The target is a ribosomal subunit interface protein from Pseudobdellovibrionaceae, possibly a single domain of it.

Target sequence: MIGATEGVSMDKLQIIWGDLERTEAIESHIFERAEKILSFSPKATNLVVNLKTINNTASAGVNTFAVNVELRLPNHQDVRAEKTGEDVYRLMTDAQHAILTQVKSKKEQHLI

The site combines a flexible-looking loop near the N-terminus, a strand and a glutamate-rich helix. The binder was a nanobody, numbered here sequentially along its chain rather than by an antibody scheme.

Starting design: QVQLVESGGGLVQAGGSLKVSCAASGRISRFYMMAWFRQAPGKEREFVSGIRWSGLTEYADSVKGRFTISRDNTKNTVSLQMDSLKPEDTAVYYCAAMKLYYKDTSDPSNYDYWGQGTQVTVSS

Predicted complex (target, then binder):
């Protein structure tokens, strides 16, 4: 309902890049995934996407990333997902799915 | 769809200031980017300034330090304050919106919605 006719407000989205270099490709991927999350969560006050590189000196030459997504909802109904792996695009997609699964469950329980 | 309407253009002497505004018929916070382009007679439309959903701003090199873009998400307006105007700033100024990032934010073909423009004339 919200988002279909007027578009979803995206000013609730905050991206924390950590030590990852900001690129327009990663940014736009996150923006699209976040739009989907917010479209199902009209009461959300914030959506924070935190990006990190996990550097393991024993595995030099292979970078692991962490994507942490936090959706702030009223009445202590916040939801979170953290994904780690080598492909930040896939991690954000997986985090989106995990967040949406939690949001759907809370809606079915009338918590949100 | 979304309608964009520019206002505030006019005639100003070199060294002067002018503010142009863009009113949107809908929520501008849904857009990845809002931008100003300009087109002088016989020239291609060129990027002037933009503001992303995050508040991050961009400026063409020719206007850095002289122009300031701002946005009011509650009024659905984007404004461009133009100081230290030069005759070469004379152009029709267009407001544009990019719903989702495609690529190159300076390429007018990547913008989904356009206003009809407002004339800015800087006399020497």
């Amino acid at each position: 309902m919200i988002g279909a006719t007027e578009g979803v407000s995206m000013d609730k989205l905050q991206i924390i890049w950590g030590d990852l270099e900001r690129t327009e490709a990663i940014e736009s991927h996150i923006f699209e995934r976040a739009e989907k999350i917010l479209s199902f969560s009209p009461k959300a006050t914030n959506l924070v996407v935190n990006l990190k590189t996990i550097n393991n000196t024993a595995s030099a030459g292979v970078n692991t990333f962490a994507v942490n997504v936090e959706l702030r909802l009223p009445n202590h109904q916040d939801v979170r997902a953290e994904k780690t792996g080598e492909d930040v695009y896939r991690l954000m997609t997986d985090a989106q799915h995990a967040i949406l699964t939690q949001v759907k469950s809370k809606k079915e329980q009338h918590l949100i | 769809q979304v309608q964009l309407v520019e206002s505030g253009g006019g005639l100003v002497q070199a060294g002067g200031s002018l503010k142009v505004s863009c009113a949107a018929s809908g929520r501008i916070s849904r857009f990845y980017m809002m931008a100003w382009f300009r087109q002088a007679p016989g020239k291609e439309r060129e990027f002037v300034s933009g503001i992303r959903w995050s508040g991050l701003t961009e400026y063409a090199d020719s206007v850095k330090g002289r122009f300031t873009i701002s946005r009011d998400n509650t009024k659905n307006t984007v404004s461009l304050q133009m100081d230290s105007l030069k005759p070469e700033d004379t152009a029709v100024y267009y407001c544009a919106a990019m719903k989702l990032y495609y690529k190159d934010t300076s390429d007018p073909s990547n913008y989904d919605y356009w206003g009809q423009g407002t004339q800015v004339t800087v006399s020497s």

Initially, the binder's CDR1 followed the target's loop from E6 to M10 and reached helix residues E27 and F31. CDR2 met the target's L13, I15 and helix, while CDR3 lay along the helix. All structures were computed, and every gain, loss or preservation of binding was a prediction rather than a measurement.

## Variant 1: S29F, Y32R, E58F

The calculation disfavored S29F, Y32R and E58F together, and the starting design was kept. Binder S29 had hydrogen-bonded to target S9, binder Y32 had met target E27 and F31, and binder E58 had sat near the like-charged target E24. No reliable pose emerged, so the edits' effects could not be separated.

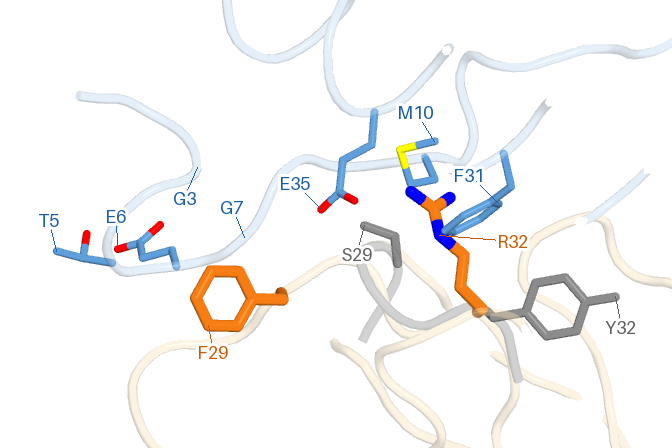
Y32R and S29F overlaid on the earlier pose near target E6, M10 and F31, with old side chains gray, new ones orange and target residues blue. In every panel, a dashed line is a polar contact in that particular model; the text goes by what most predictions agree on, which may be fewer bonds.

## Variant 2: R52S

With R52S in CDR2, the modelled interaction got stronger, making this the best design so far. The arginine had formed salt bridges with target E24 and E27, whereas serine only grazed E27. Binder Y32 lost its hydrogen bond to E27, but binder R27 gained a salt bridge with target D11 and binder S29 engaged target M10 more closely. Removing the long side chain may have let CDR1 settle better, outweighing the lost charge pairing.

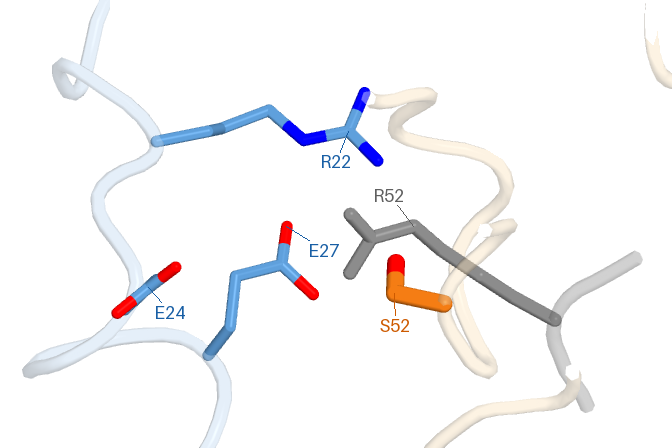
R52S beside target R22, E24 and E27.

## Variant 3: F31L, Y101W, Y113F

F31L, Y101W and Y113F were predicted to be very damaging. Binder F31 had only brushed the target's own F31, binder Y101 had hydrogen-bonded to target E24, and binder Y113 to the backbone of target T5. Both tyrosine hydroxyls were removed, but without a dependable pose no single edit could be blamed.

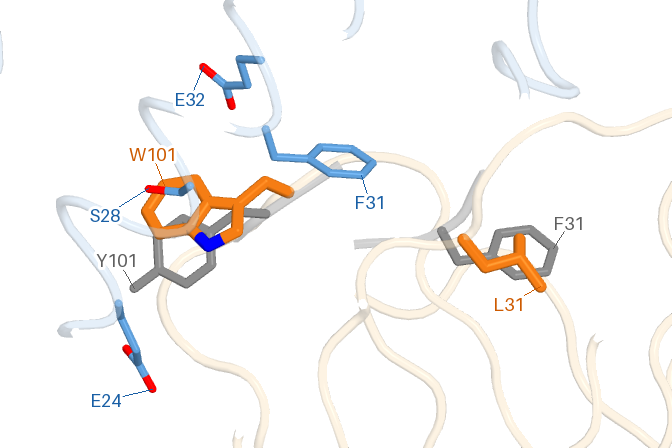
Y101W and F31L overlaid on the earlier pose near target E24, S28, F31 and E32.

## Variant 4: S29T

S29T in CDR1 was predicted to be tolerated, with no clear gain, so serine stayed. Threonine kept hydrogen bonds to target D11 and the M10 backbone, although the bond to target S9 disappeared. A small hydroxyl-bearing residue apparently preserved enough of the fit against this loop.

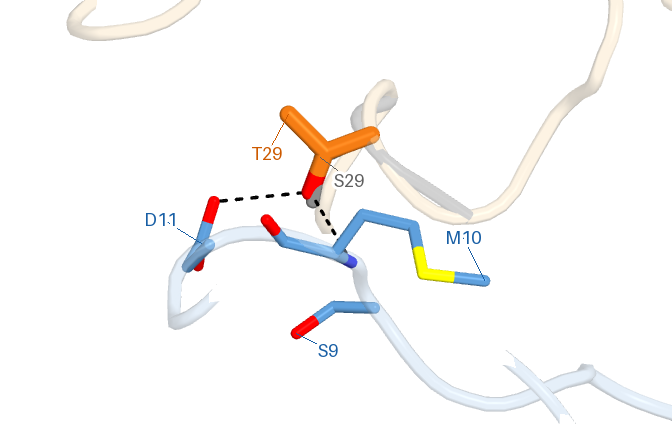
S29T beside target S9, M10 and D11.

## Variant 5: Y32L

The calculation strongly disfavored Y32L. The binder's tyrosine had rested against E27, S28 and F31 on the target helix, and the leucine variant could not be placed reliably. A shorter, branched side chain probably could not replace the ring's broad surface.

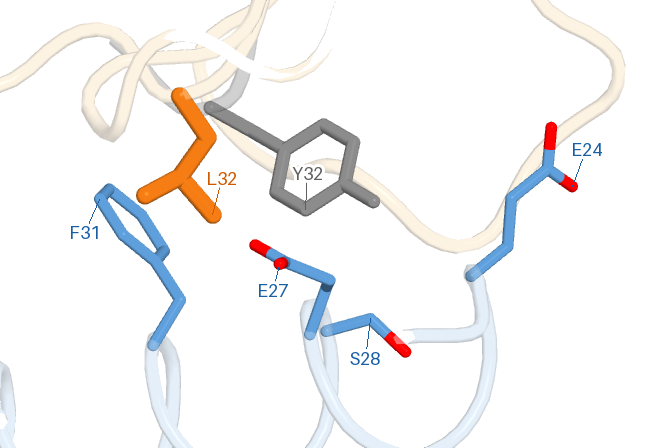
Y32L overlaid on the earlier pose near target E24, E27, S28 and F31.

## Variant 6: L56V, Y113G

Pairing L56V with Y113G was expected to hurt binding. Binder L56 had leaned against target R22 and E27, while valine hardly reached R22, and glycine lost the tyrosine's bond to target T5. The pose shifted. New contacts, including a hydrogen bond from binder N73 to target D11, apparently did not offset these losses and a looser CDR1 fit at target M10 and D11.

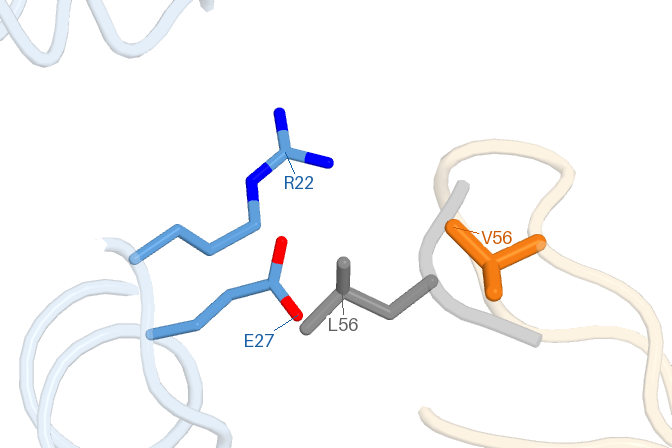
L56V beside target R22 and E27.

## Variant 7: S54E

S54E made the modelled interaction much weaker. This CDR2 serine had hydrogen-bonded to target R22 and E27, and no trustworthy pose was found with glutamate. Although it might have paired with R22, the added negative charge was plausibly repelled by E27.

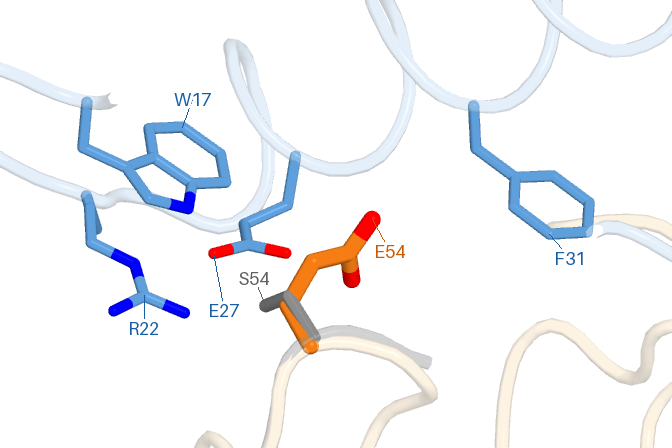
S54E overlaid on the earlier pose near target W17, R22, E27 and F31.

## Variant 8: W53H, S54Q, E58K

Together, W53H, S54Q and E58K left predicted binding about unchanged and were not carried forward. Binder W53 had covered a hydrophobic patch including target L13, I15, W17, I30 and F31. Histidine covered less but hydrogen-bonded to the target's M10 backbone. Glutamine lay against target I15 and E27 and kept the backbone bond to R22, while lysine removed the like-charge pairing with target E24. Gains and losses may have cancelled.

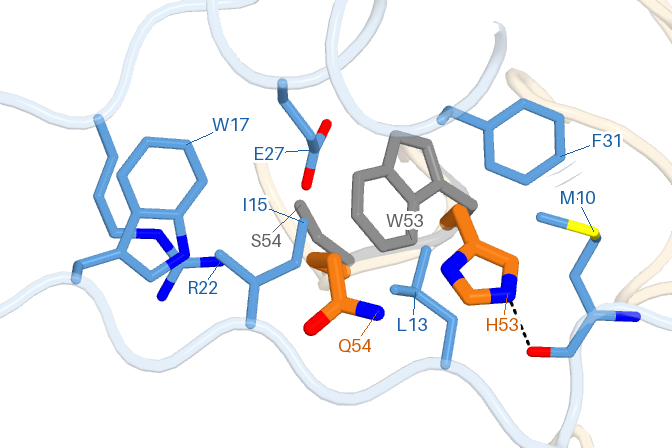
W53H and S54Q among target M10, L13, I15, R22, E27 and F31.

## Variant 9: S29Y, S54Y

S29Y with S54Y was strongly disfavored by the calculation. The binder's serines had made short-reach hydrogen bonds, S29 to the target loop and S54 to target R22 and E27. The pose became uncertain, perhaps because a large ring crowded one or both positions.

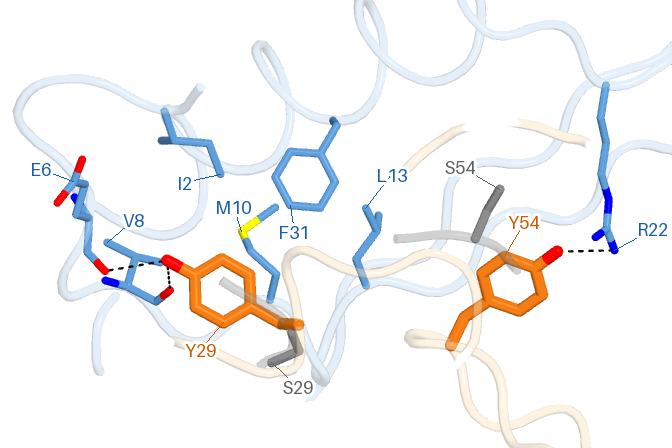
S29Y and S54Y with target residues including V8, M10, L13 and R22.

## Variant 10: Y101D

Y101D in CDR3 was expected to hurt binding greatly. Tyrosine had hydrogen-bonded to target E24 and lain against E24 and S28, and its replacement left no convincing pose. Aspartate both removed the ring and brought negative charge to an acidic helix, and either could account for the result.

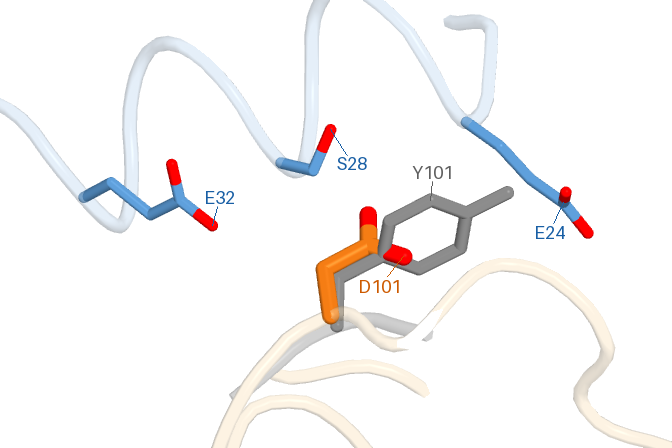
Y101D overlaid on the earlier pose near target E24, S28 and E32.

## Variant 11: Y32E, S52T

The modelled interaction weakened sharply with Y32E and S52T. Binder S52 had made only slight contact with target E27, while binder Y32 had covered E27, S28 and F31. No pose was reliable. Trading that ring for an acid beside E27 was the likelier cause, though neither edit was isolated.

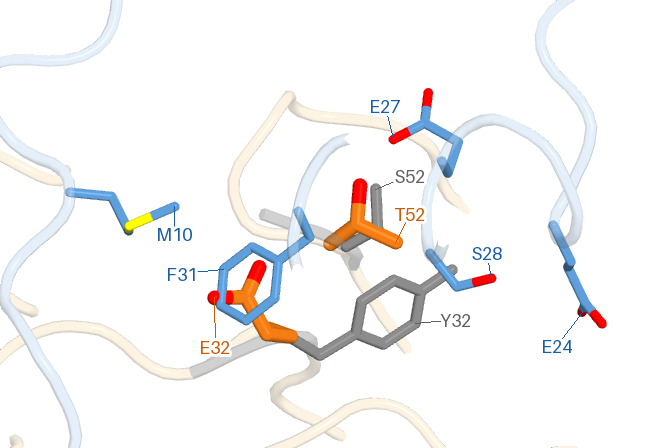
Y32E and S52T overlaid on the earlier pose near target E24, E27, S28 and F31.

## Variant 12: S29L

S29L was predicted to be highly damaging. Leucine could not reproduce the serine's side-chain hydrogen bonds to the target's S9 to D11 stretch, and the complex could not be modelled with confidence. Alongside the tolerated threonine and the disfavored variants carrying rings here, this suggested a need for a small, polar side chain.

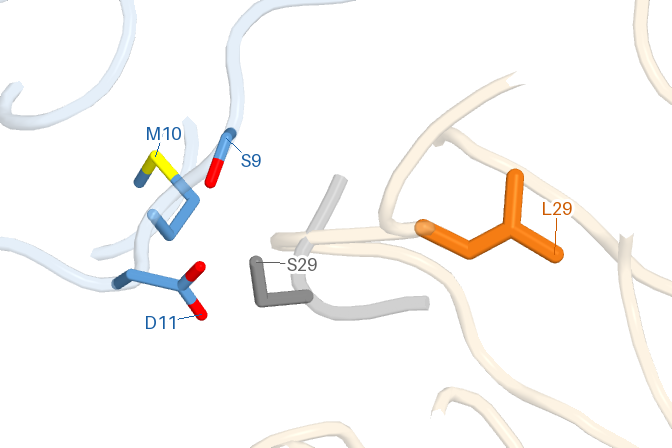
S29L overlaid on the earlier pose near target S9, M10 and D11.

## Variant 13: F31H

The calculation came out heavily against F31H, which yielded no dependable pose. The binder's phenylalanine had scarcely contacted target F31, so direct contacts did not explain the result. It may instead have supported the shape of CDR1.

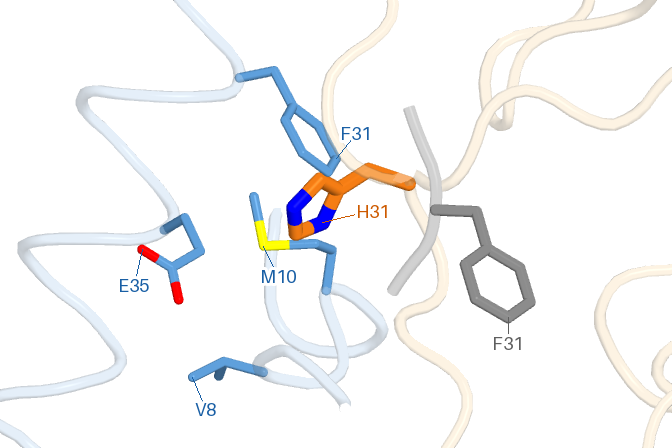
F31H overlaid on the earlier pose near target V8, M10, F31 and E35.

## Variant 14: Y32F

With Y32F, the modelled interaction got weaker. Phenylalanine met the same target residues, E27, S28 and F31, and binder L100 even gained contact with target F31, so the contacts did not account for the decline. The milder penalty than with leucine suggested that the ring did much of the work, with the hydroxyl adding something.

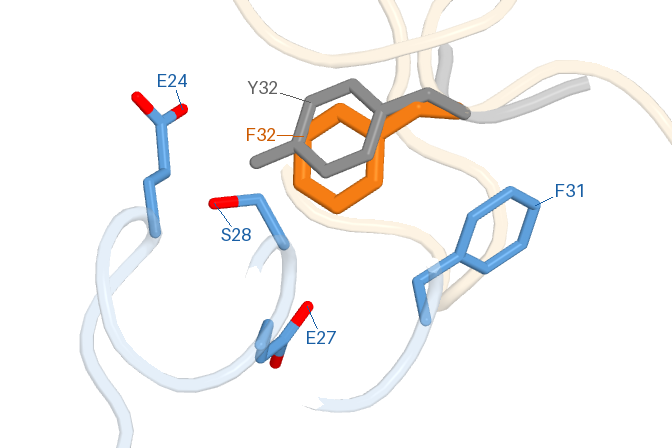
Y32F beside target E24, E27, S28 and F31.

## Variant 15: R30E, E58Q, Y101E

Combining R30E, E58Q and Y101E was expected to do substantial harm. Binder R30 had skimmed the target loop around E6, while binder E58 and Y101 had both been near target E24. No credible pose remained. Glutamine removed an acid, but the new glutamates faced acidic surroundings, and Y101E echoed the predicted damage from Y101D.

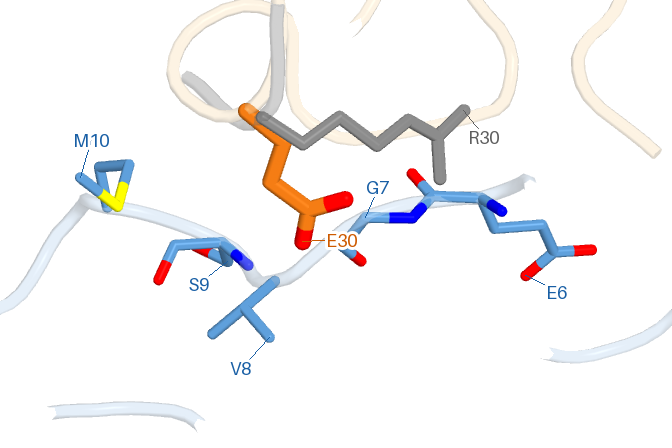
R30E overlaid on the earlier pose near target residues E6 to M10.

## Variant 16: R30Q, K99R

R30Q with K99R was predicted to be advantageous and became the best design so far, retaining R52S. In CDR1, glutamine replaced the arginine's glancing contacts with a hydrogen bond to the target's G7 backbone. In CDR3, lysine had contacted target T5 and E6, whereas arginine formed a salt bridge with target E35. Binder Y32 regained its bond to target E27, and binder W53 moved from target E27 and I30 toward M10. Either edit, or both, could have supplied the gain.

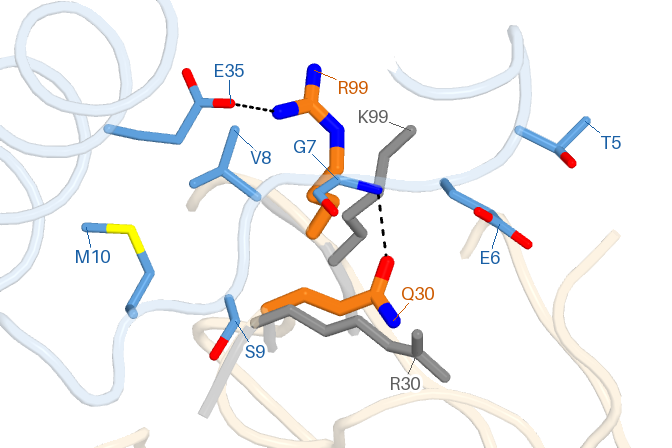
R30Q and K99R with target T5, E6, G7 and E35.

## Variant 17: S52Y, W53F, L100R

The calculation strongly favored S52Y, W53F and L100R, and all were carried forward. Binder S52 had hydrogen-bonded to target E27, whereas tyrosine lay against R22 and E24 and bonded to E24. Position 52 could therefore accommodate bulk. Binder F53 kept target L13 and F31, exchanging M10 and I15 for E27.

Binder L100 had touched target F31 and E32. Arginine retained E32 and added a salt bridge with E35, a good chemical match for the acidic helix. CDR1 also readjusted, with binder R27 returning from target D11 to E6. No edit could be credited alone.

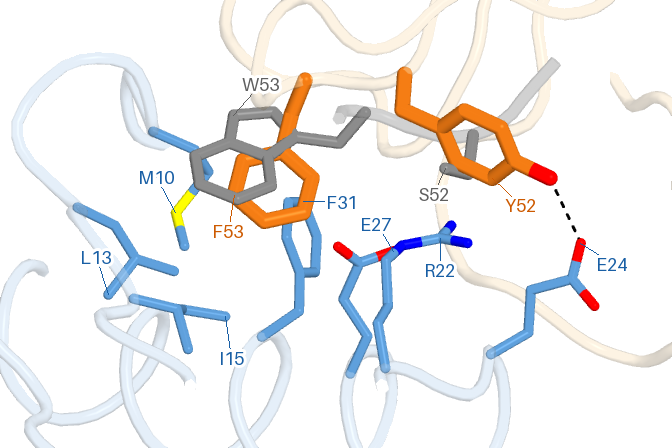
W53F and S52Y among target L13, R22, E24, E27 and F31.

## Variant 18: F31V, R100K

F31V with R100K was predicted to be severely damaging. Valine, like phenylalanine, only brushed target F31. Lysine kept the positive charge but lost the salt bridge to target E35. The pose shifted, and binder R27 lost its salt bridge with target E6. Arginine's reach or phenylalanine's support of CDR1 may have mattered, or both.

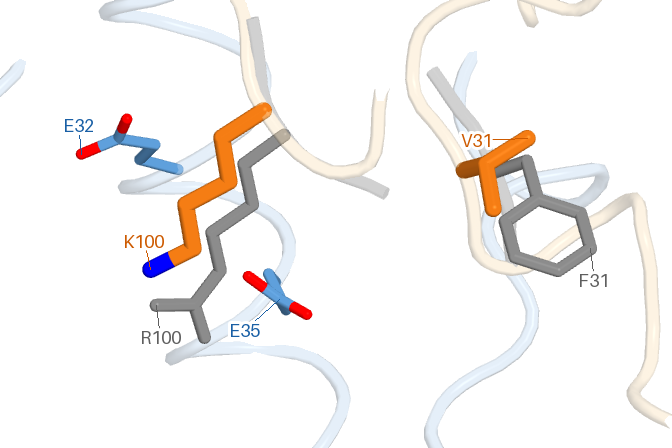
R100K and F31V with target E32 and E35.

## The resulting design

The best design overall was variant 17, carrying R30Q, R52Y, W53F, K99R and L100R relative to the start. Its predicted binding was much stronger, and its interface was modelled with confidence.

Final design: QVQLVESGGGLVQAGGSLKVSCAASGRISQFYMMAWFRQAPGKEREFVSGIYFSGLTEYADSVKGRFTISRDNTKNTVSLQMDSLKPEDTAVYYCAAMRRYYKDTSDPSNYDYWGQGTQVTVSS

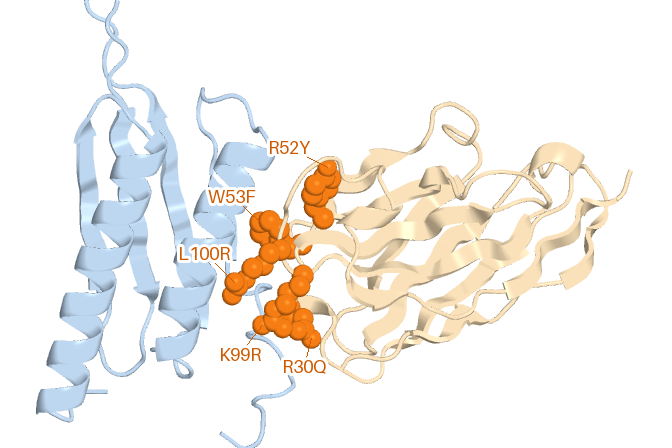
The whole final complex, with the target pale blue, the binder pale orange and side chains that differ from the start as orange spheres.

## What the target wants

Along the target's loop, the predictions favored a small hydroxyl-bearing residue at binder position 29, accompanied by R27 pairing with target E6 and Q30 bonding to the G7 backbone. They also favored keeping the binder's F31, despite its slight contact.

Against the helix, they favored tyrosines at binder positions 32 and 101. The best combination added Y52 beside target E24, F53 over target L13 and F31, and arginines at 99 and 100 facing target E35, though these were only tested in groups. Positive charge was not favored everywhere, since serine outperformed arginine at 52.

The predictions argued against bulky side chains at binder position 29, losing the ring at 32, and placing acids at 54 or 101, close to the target's glutamates.